The target was a YopX protein domain-containing protein from Eubacteriales.

Target sequence: MSVSGNIPSRKGFYVGDICYVLGDELYHNVWGKWYGYKDGIFKDPKTHLHFAVAGTAYGDGCYLGNDGSEFPVDAGVIGLVPLELVGKYDGLEYGKVVEVPGIAYFKSEGGKFEVELPNGEDLLIDTEG

Starting minibinder: MDPELLRLVLELLRDVRANRASSRTFRAVLGRAAEVGEIEVARLAHAIHMAAKPRMRAERRRQ

Predicted complex (target, then binder):
Amino acid sequence: MSVSGNIPSRKGFYVGDICYVLGDELYHNVWGKWYGYKDGIFKDPKTHLHFAVAGTAYGDGCYLGNDGSEFPVDAGVIGLVPLELVGKYDGLEYGKVVEVPGIAYFKSEGGKFEVELPNGEDLLIDTEG
Amino acid sequence: MDPELLRLVLELLRDVRANRASSRTFRAVLGRAAEVGEIEVARLAHAIHMAAKPRMRAERRRQ
Repeated sequence: MSVSGNIPSRKGFYVGDICYVLGDELYHNVWGKWYGYKDGIFKDPKTHLHFAVAGTAYGDGCYLGNDGSEFPVDAGVIGLVPLELVGKYDGLEYGKVVEVPGIAYFKSEGGKFEVELPNGEDLLIDTEG
Repeated sequence: MDPELLRLVLELLRDVRANRASSRTFRAVLGRAAEVGEIEVARLAHAIHMAAKPRMRAERRRQ
């Protein structure tokens, strides 16, 4: 299954498991109730901003990015979240944060994640190992 | 309750009790709960799954 697309933000981005940063309403009532907890790129109806999410190859674990960053996963997914959509700020420490406005690109295919961030970084997280 | 959702929830609880909780069963519970309109079951399953994660990690370290 493949997910890909461009996501804008006026504040920057978080990369990591979305369970650490999405508040209850966006996680369960938007991603869950409206979008079925599926892999994809989804719109928050309150802000009209989008976030991306896809399952890792082996679910929960701790995965390594090409930059040495560690990505713990407790709810089986990795995503790309505009900082405007963060509802649990203590969770930002569990992923990679880039405080640069612009457009990020997210792609997930077969547990391989590619994120092009507006600071010029290309982050690769291969959860297949 | 939807019978398949009930089966998945019981599987999740057995895995948590056995200290083997994984995201496969957890995500299946979430997906089915959303499909049949039982979002409060999904919230509960999420809370149970997340609460089990620290205990599972602590158990593995004792080895």

All structures and outcomes here came from computation, so they are plausible predictions that no measurement has checked.

The first round tried L30Y in the binder's second helix, where the leucine rested against target Y37. The replacement appeared to impair predicted binding severely, and the starting design remained the incumbent. The variant could not be placed reliably on the target, leaving no new contacts to inspect. A rigid tyrosine ring was probably too large for the space the leucine filled.

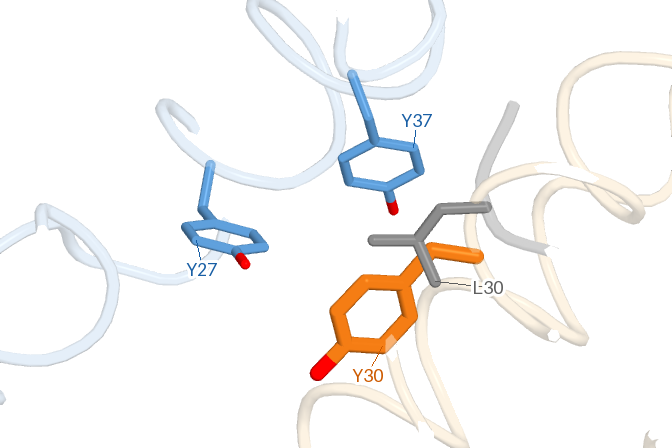
Binder L30Y near target Y27 and Y37, with the old side chain in gray, the new one in orange and target residues in blue. Only one of the repeated predictions is pictured each time, with dashes for its possible hydrogen bonds; the text follows the consensus of the predictions, so the two can differ.

Round two made M50L in the third helix, where the methionine touched target C19 and D74. It was essentially binding-neutral in the prediction and was not kept. Leucine reached the same partners, suggesting that either hydrophobic side chain could serve. Elsewhere, binder R55 met target Y94, while binder I39 left target H28 and binder R57 lost its salt bridge to target D74.

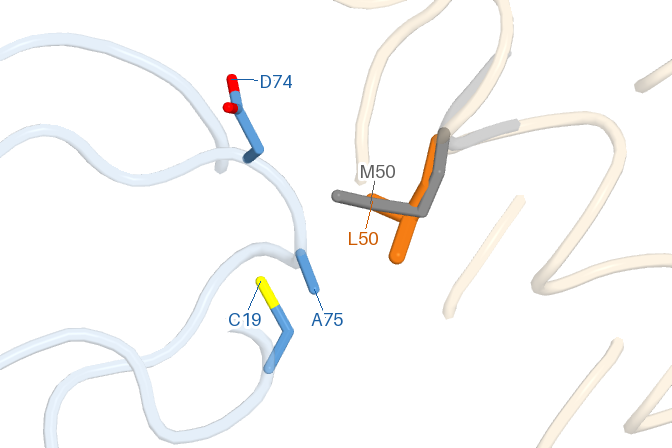
Binder M50L with target C19, D74 and A75.

Round three tested S22K, at a loop serine that only grazed target D60. My guess from the modelling was that it weakened binding, and the incumbent stayed. Despite its complementary charge, the lysine also just brushed D60. Binder R24 picked up target A57 and Y58, but binder I39, R43 and H49 lost their links to target H28, D24 and D60, respectively. The cost may have come from that wider rearrangement.

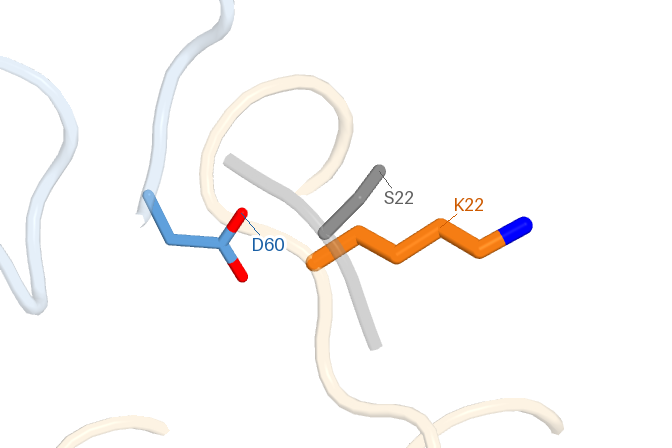
Binder S22K beside target D60.

In round four, A34L enlarged a second-helix alanine that sat against target G36 and Y37. It appeared to impair computed binding badly and was dropped. The leucine kept those neighbors and reached target G32 and K33 too, but the binder shifted. Although binder S23 and H46 found new contacts, S23 left target G59, and binder R27 lost target D39 and V77. I suspect the extra bulk levered the helix out of its seat.

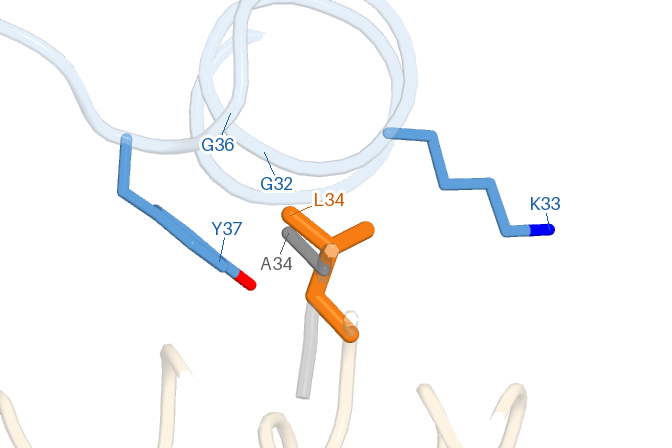
Binder A34L among target G32, K33, G36 and Y37.

Round five made R27K. This second-helix arginine formed a salt bridge with target D39, hydrogen-bonded to the backbone of target Y37 and lay against target G76 and V77. The replacement was a large loss for predicted binding. Lysine managed only a hydrogen bond to the G76 backbone. Positive charge alone seemed insufficient, presumably because it took arginine's reach and flat, hydrogen-bonding guanidinium group to engage those partners together.

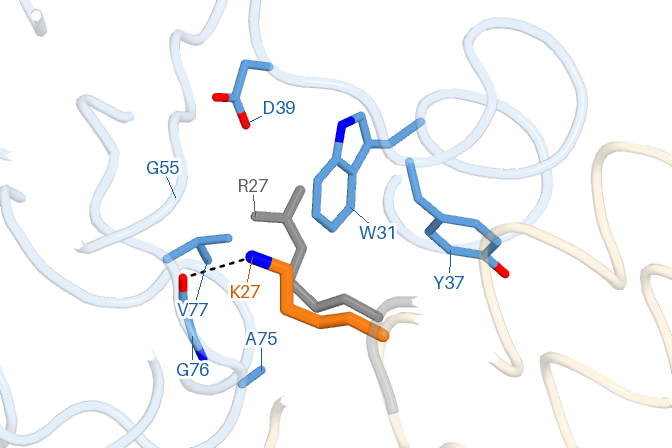
Binder R27K with surrounding target residues, including Y37, D39, G76 and V77.

Round six tried A34G, removing the methyl group that touched target G36 and Y37. My reading of the prediction was that it weakened binding greatly, so alanine stayed. Glycine held no lasting contact with the target, and binder I39 also came away from target Y37. Lost packing and glycine's tendency to loosen a helix could both have contributed. Together with the leucine result, this suggested a space sized for a methyl group.

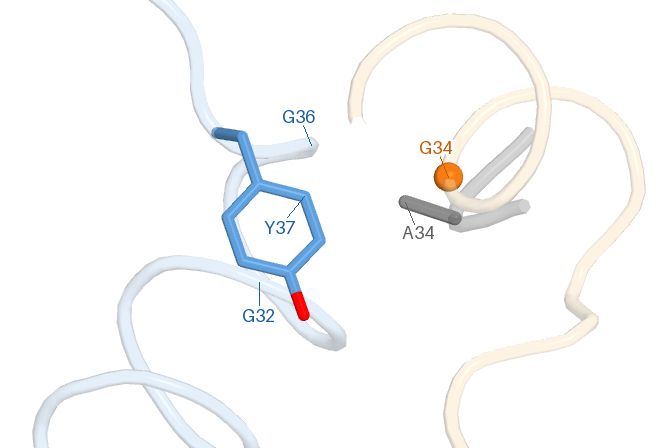
Binder A34G with target G32, G36 and Y37.

In round seven, A42Y replaced a third-helix alanine that also leaned on target Y37. It appeared to damage modelled binding heavily and was discarded. No trustworthy arrangement of the complex emerged. The likeliest explanation was crowding, with the alanine leaving room for the target's ring and a tyrosine competing for that room.

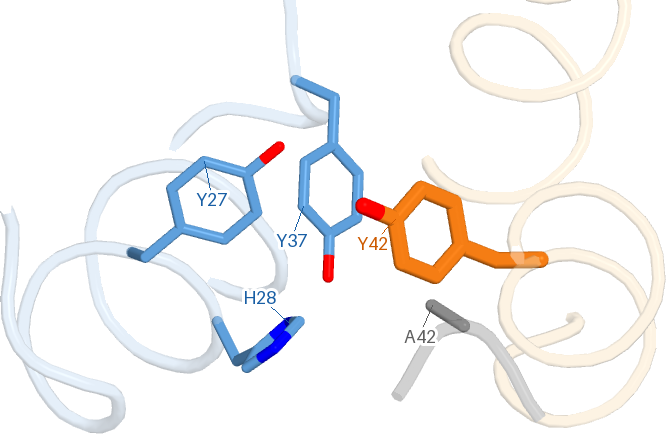
Binder A42Y near target Y27, H28 and Y37.

Round eight tested R27Q, at the arginine that spanned target Y37, D39, G76 and V77. It was a major loss for computed binding. Glutamine made just a hydrogen bond to the backbone of target A75, and binder S23, I39 and H49 also shed contacts. Being shorter and neutral, it could not supply the salt bridge. As with lysine, offering part of arginine's chemistry was apparently not enough.

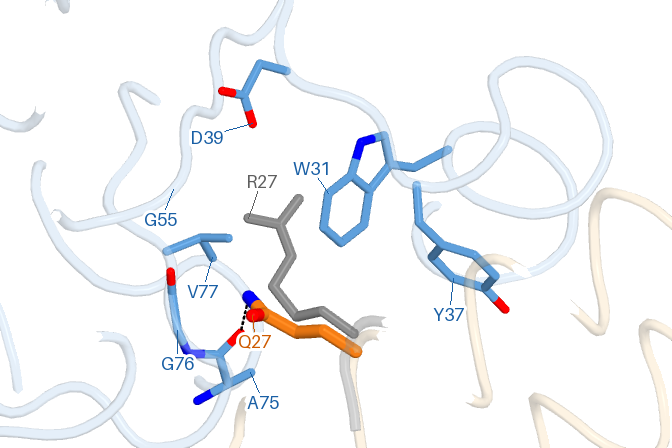
Binder R27Q with nearby target residues, including Y37, D39, A75 and V77.

Round nine made R43F in the third helix. The arginine paired with target D24, lay against target H28 and hydrogen-bonded to target N29. I judged from the model that the replacement weakened binding sharply, and the starting design again stood. Phenylalanine retained only H28, and the binder moved, taking its A34 and I39 off target Y37 while gaining contacts through its H46 and M50. A nonpolar ring was probably a poor match for this polar patch.

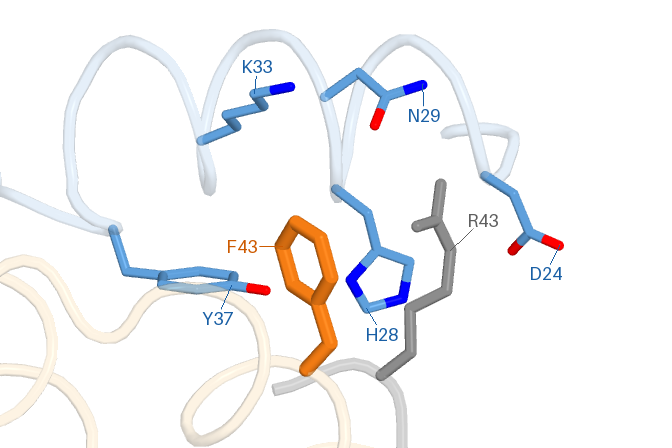
Binder R43F with target D24, H28, N29, K33 and Y37.

In round ten, F26Y added a hydroxyl to a second-helix ring that rested on target A75. It appeared to improve predicted binding, and the variant became the incumbent. The tyrosine kept A75 and formed a hydrogen bond to target Y27. Binder S23 also reached A75 and binder M50 reached target Y20, although binder H49 lost its hydrogen bond to target D60. The benefit likely came from finding a polar partner without sacrificing the ring's packing.

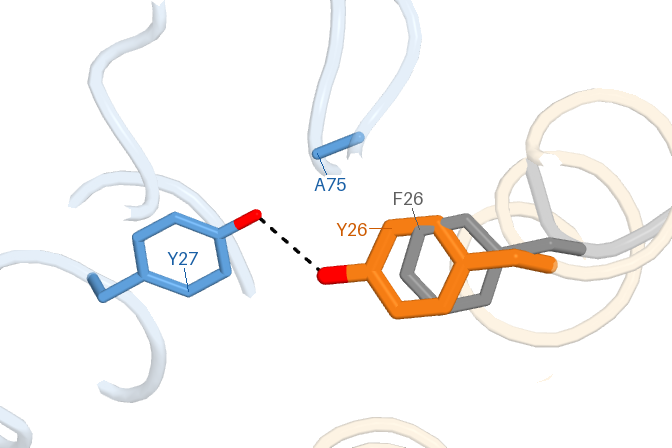
Binder F26Y with target Y27 and A75.

Round eleven added L12Y to the F26Y incumbent, at a first-helix leucine with no regular target partner. It was about neutral for modelled binding and was not carried forward. The tyrosine did not engage the target either, as suited a position away from the interface. The salt bridge between binder R43 and target D24 disappeared at little apparent cost.

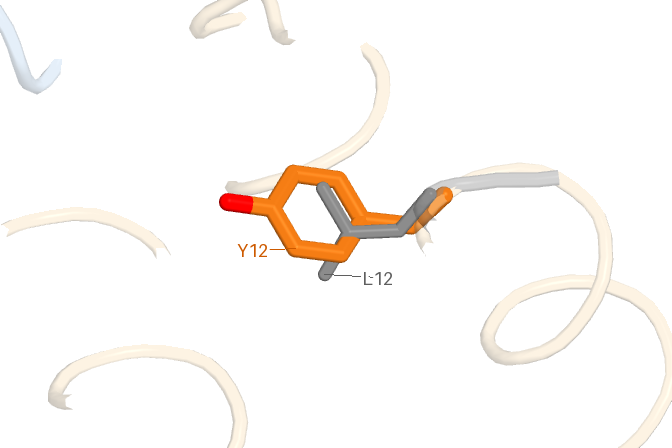
Binder L12Y, with no target residue near enough to be drawn.

Round twelve revisited L30Y, now with binder Y26 in place and the leucine still against target Y37. My guess from the computation was that it weakened binding drastically, so the incumbent held. Once more, there was no dependable placement of the binder. The same result in both backgrounds supported the idea that this position lacked room for tyrosine.

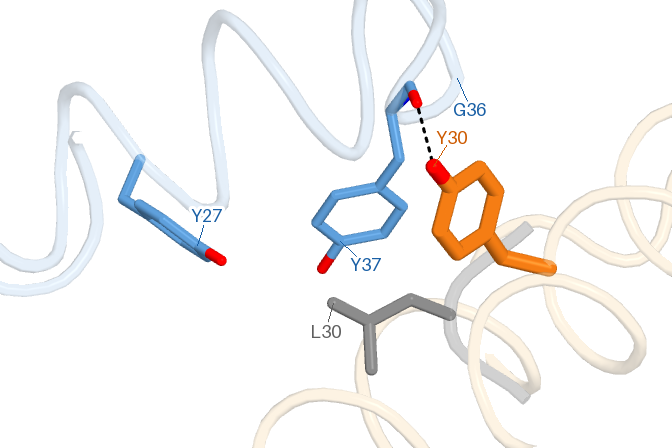
Binder L30Y near target Y27, G36 and Y37.

Round thirteen tried M56Q, late in the third helix, where the methionine had no persistent contact with the target. It appeared to improve computed binding, making F26Y+M56Q the incumbent. Glutamine found no stable partner either, though the distant binder S23 gained a hydrogen bond to target D60. A polar residue may have suited this part of the helix better, but the local contacts did not explain the gain.

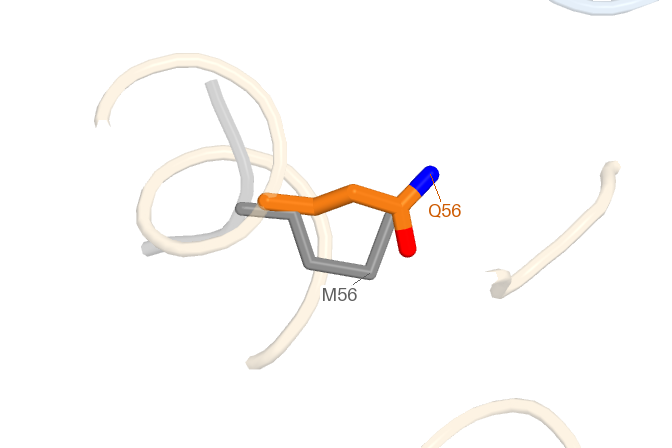
Binder M56Q, with no target residue within drawing range.

In round fourteen, R43N shortened the side chain that engaged target D24, H28 and N29. It was a heavy loss for predicted binding and was set aside. Asparagine touched H28 and hydrogen-bonded to it, but missed D24 and N29. Since phenylalanine had also kept only H28, the position seemed to need a long polar side chain that could span the whole patch.

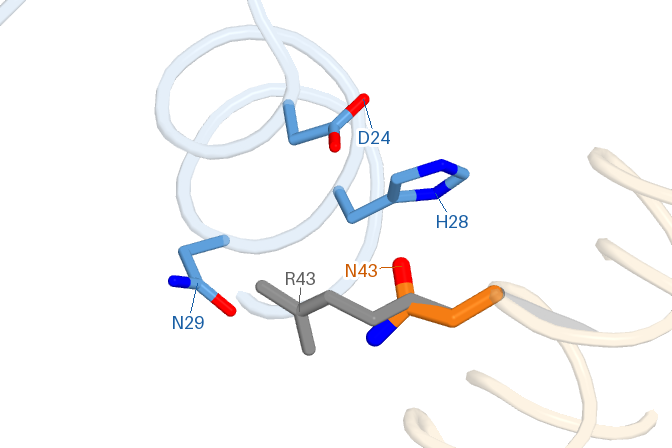
Binder R43N with target D24, H28 and N29.

Round fifteen tested K53I, at a third-helix lysine that lay against target D60 and D74 and formed a salt bridge with D60. I took the prediction to mean weaker binding, and lysine was retained. Isoleucine touched only D74, and binder R43 lost its bridge to target D24. Putting a short hydrocarbon beside these aspartates probably gave up useful charge complementarity.

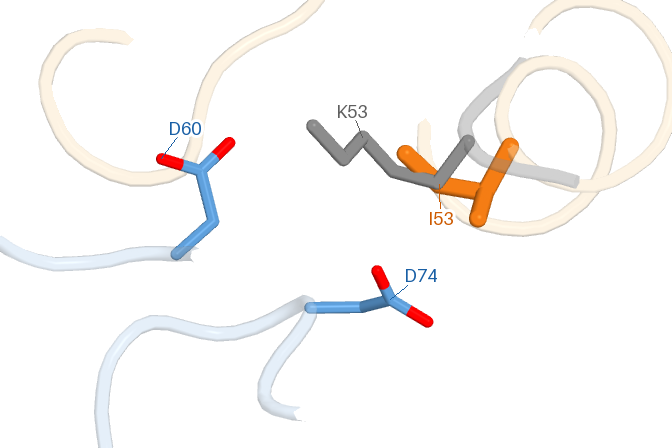
Binder K53I with target D60 and D74.

Round sixteen made A34L on the F26Y+M56Q incumbent, whose alanine still nestled against target G36 and Y37. It appeared to impair modelled binding, though by a smaller margin than before, and was not kept. Leucine again added target G32 and K33, while binder R27 again lost target D39 and V77 and binder S23 lost target G59. The recurring trade suggested that bulk here disturbed more valuable interactions farther along the helix.

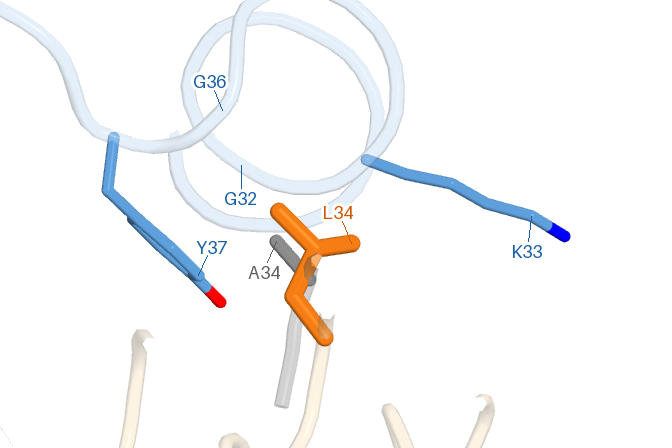
Binder A34L beside target G32, K33, G36 and Y37.

Round seventeen tried Q56E, at the binder glutamine that had no settled target contact. It was roughly binding-neutral in the prediction, leaving the incumbent unchanged. Glutamate brought a negative charge near target D60, but any repulsion seemed small or offset. Its similar showing to glutamine was consistent with a preference for polarity over methionine here.

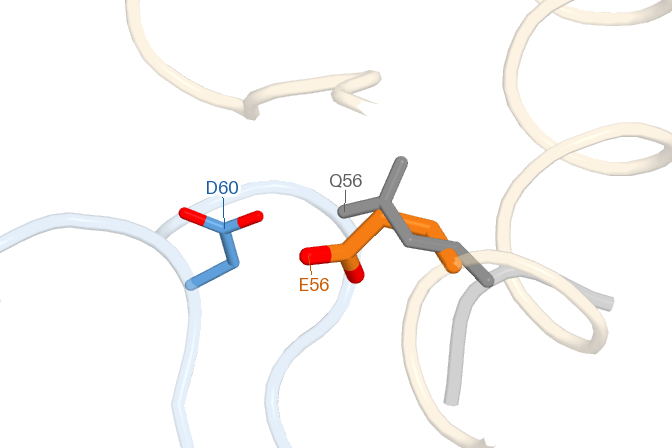
Binder Q56E near target D60.

The best design overall was F26Y+M56Q, which was predicted to bind far better than the start and had a confidently modelled interface.

Final sequence: MDPELLRLVLELLRDVRANRASSRTYRAVLGRAAEVGEIEVARLAHAIHMAAKPRQRAERRRQ

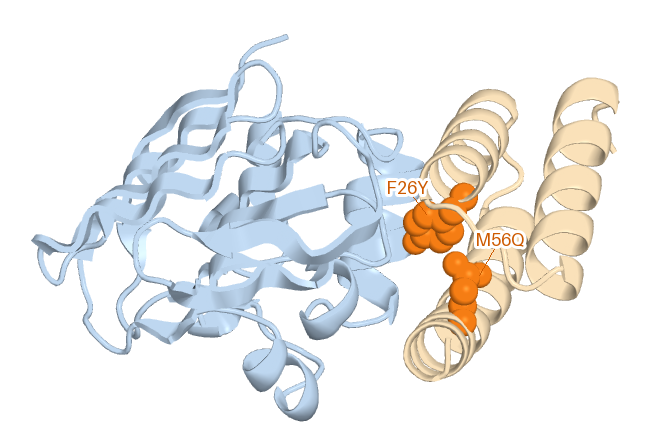
The whole final complex, with the target in pale blue, the binder in pale orange and the side chains that differ from the start as orange spheres.

Taken together, the predictions favored a binder that met the target's aspartates with long, positive side chains from its second and third helices. Binder R27 reached target D39 and the Y37 backbone, and neither lysine nor glutamine could stand in for it. Binder R43 spanned target D24, H28 and N29, which phenylalanine and asparagine failed to do. Lysine was preferred to isoleucine at binder position 53, beside target D60 and D74. Binder S23 and R57 also engaged that acidic region, though neither was varied.

Around target Y37, the predictions favored a close aliphatic fit, supplied by binder L30, A34, A42 and the untested I39. The replacements to avoid there were tyrosine at 30 or 42, and either leucine or glycine at 34. Binder position 50 accepted methionine or leucine. The favored additions were modest and polar: a tyrosine at binder position 26, able to rest on target A75 while hydrogen-bonding to target Y27, and a residue such as glutamine at binder position 56, just outside the contact surface.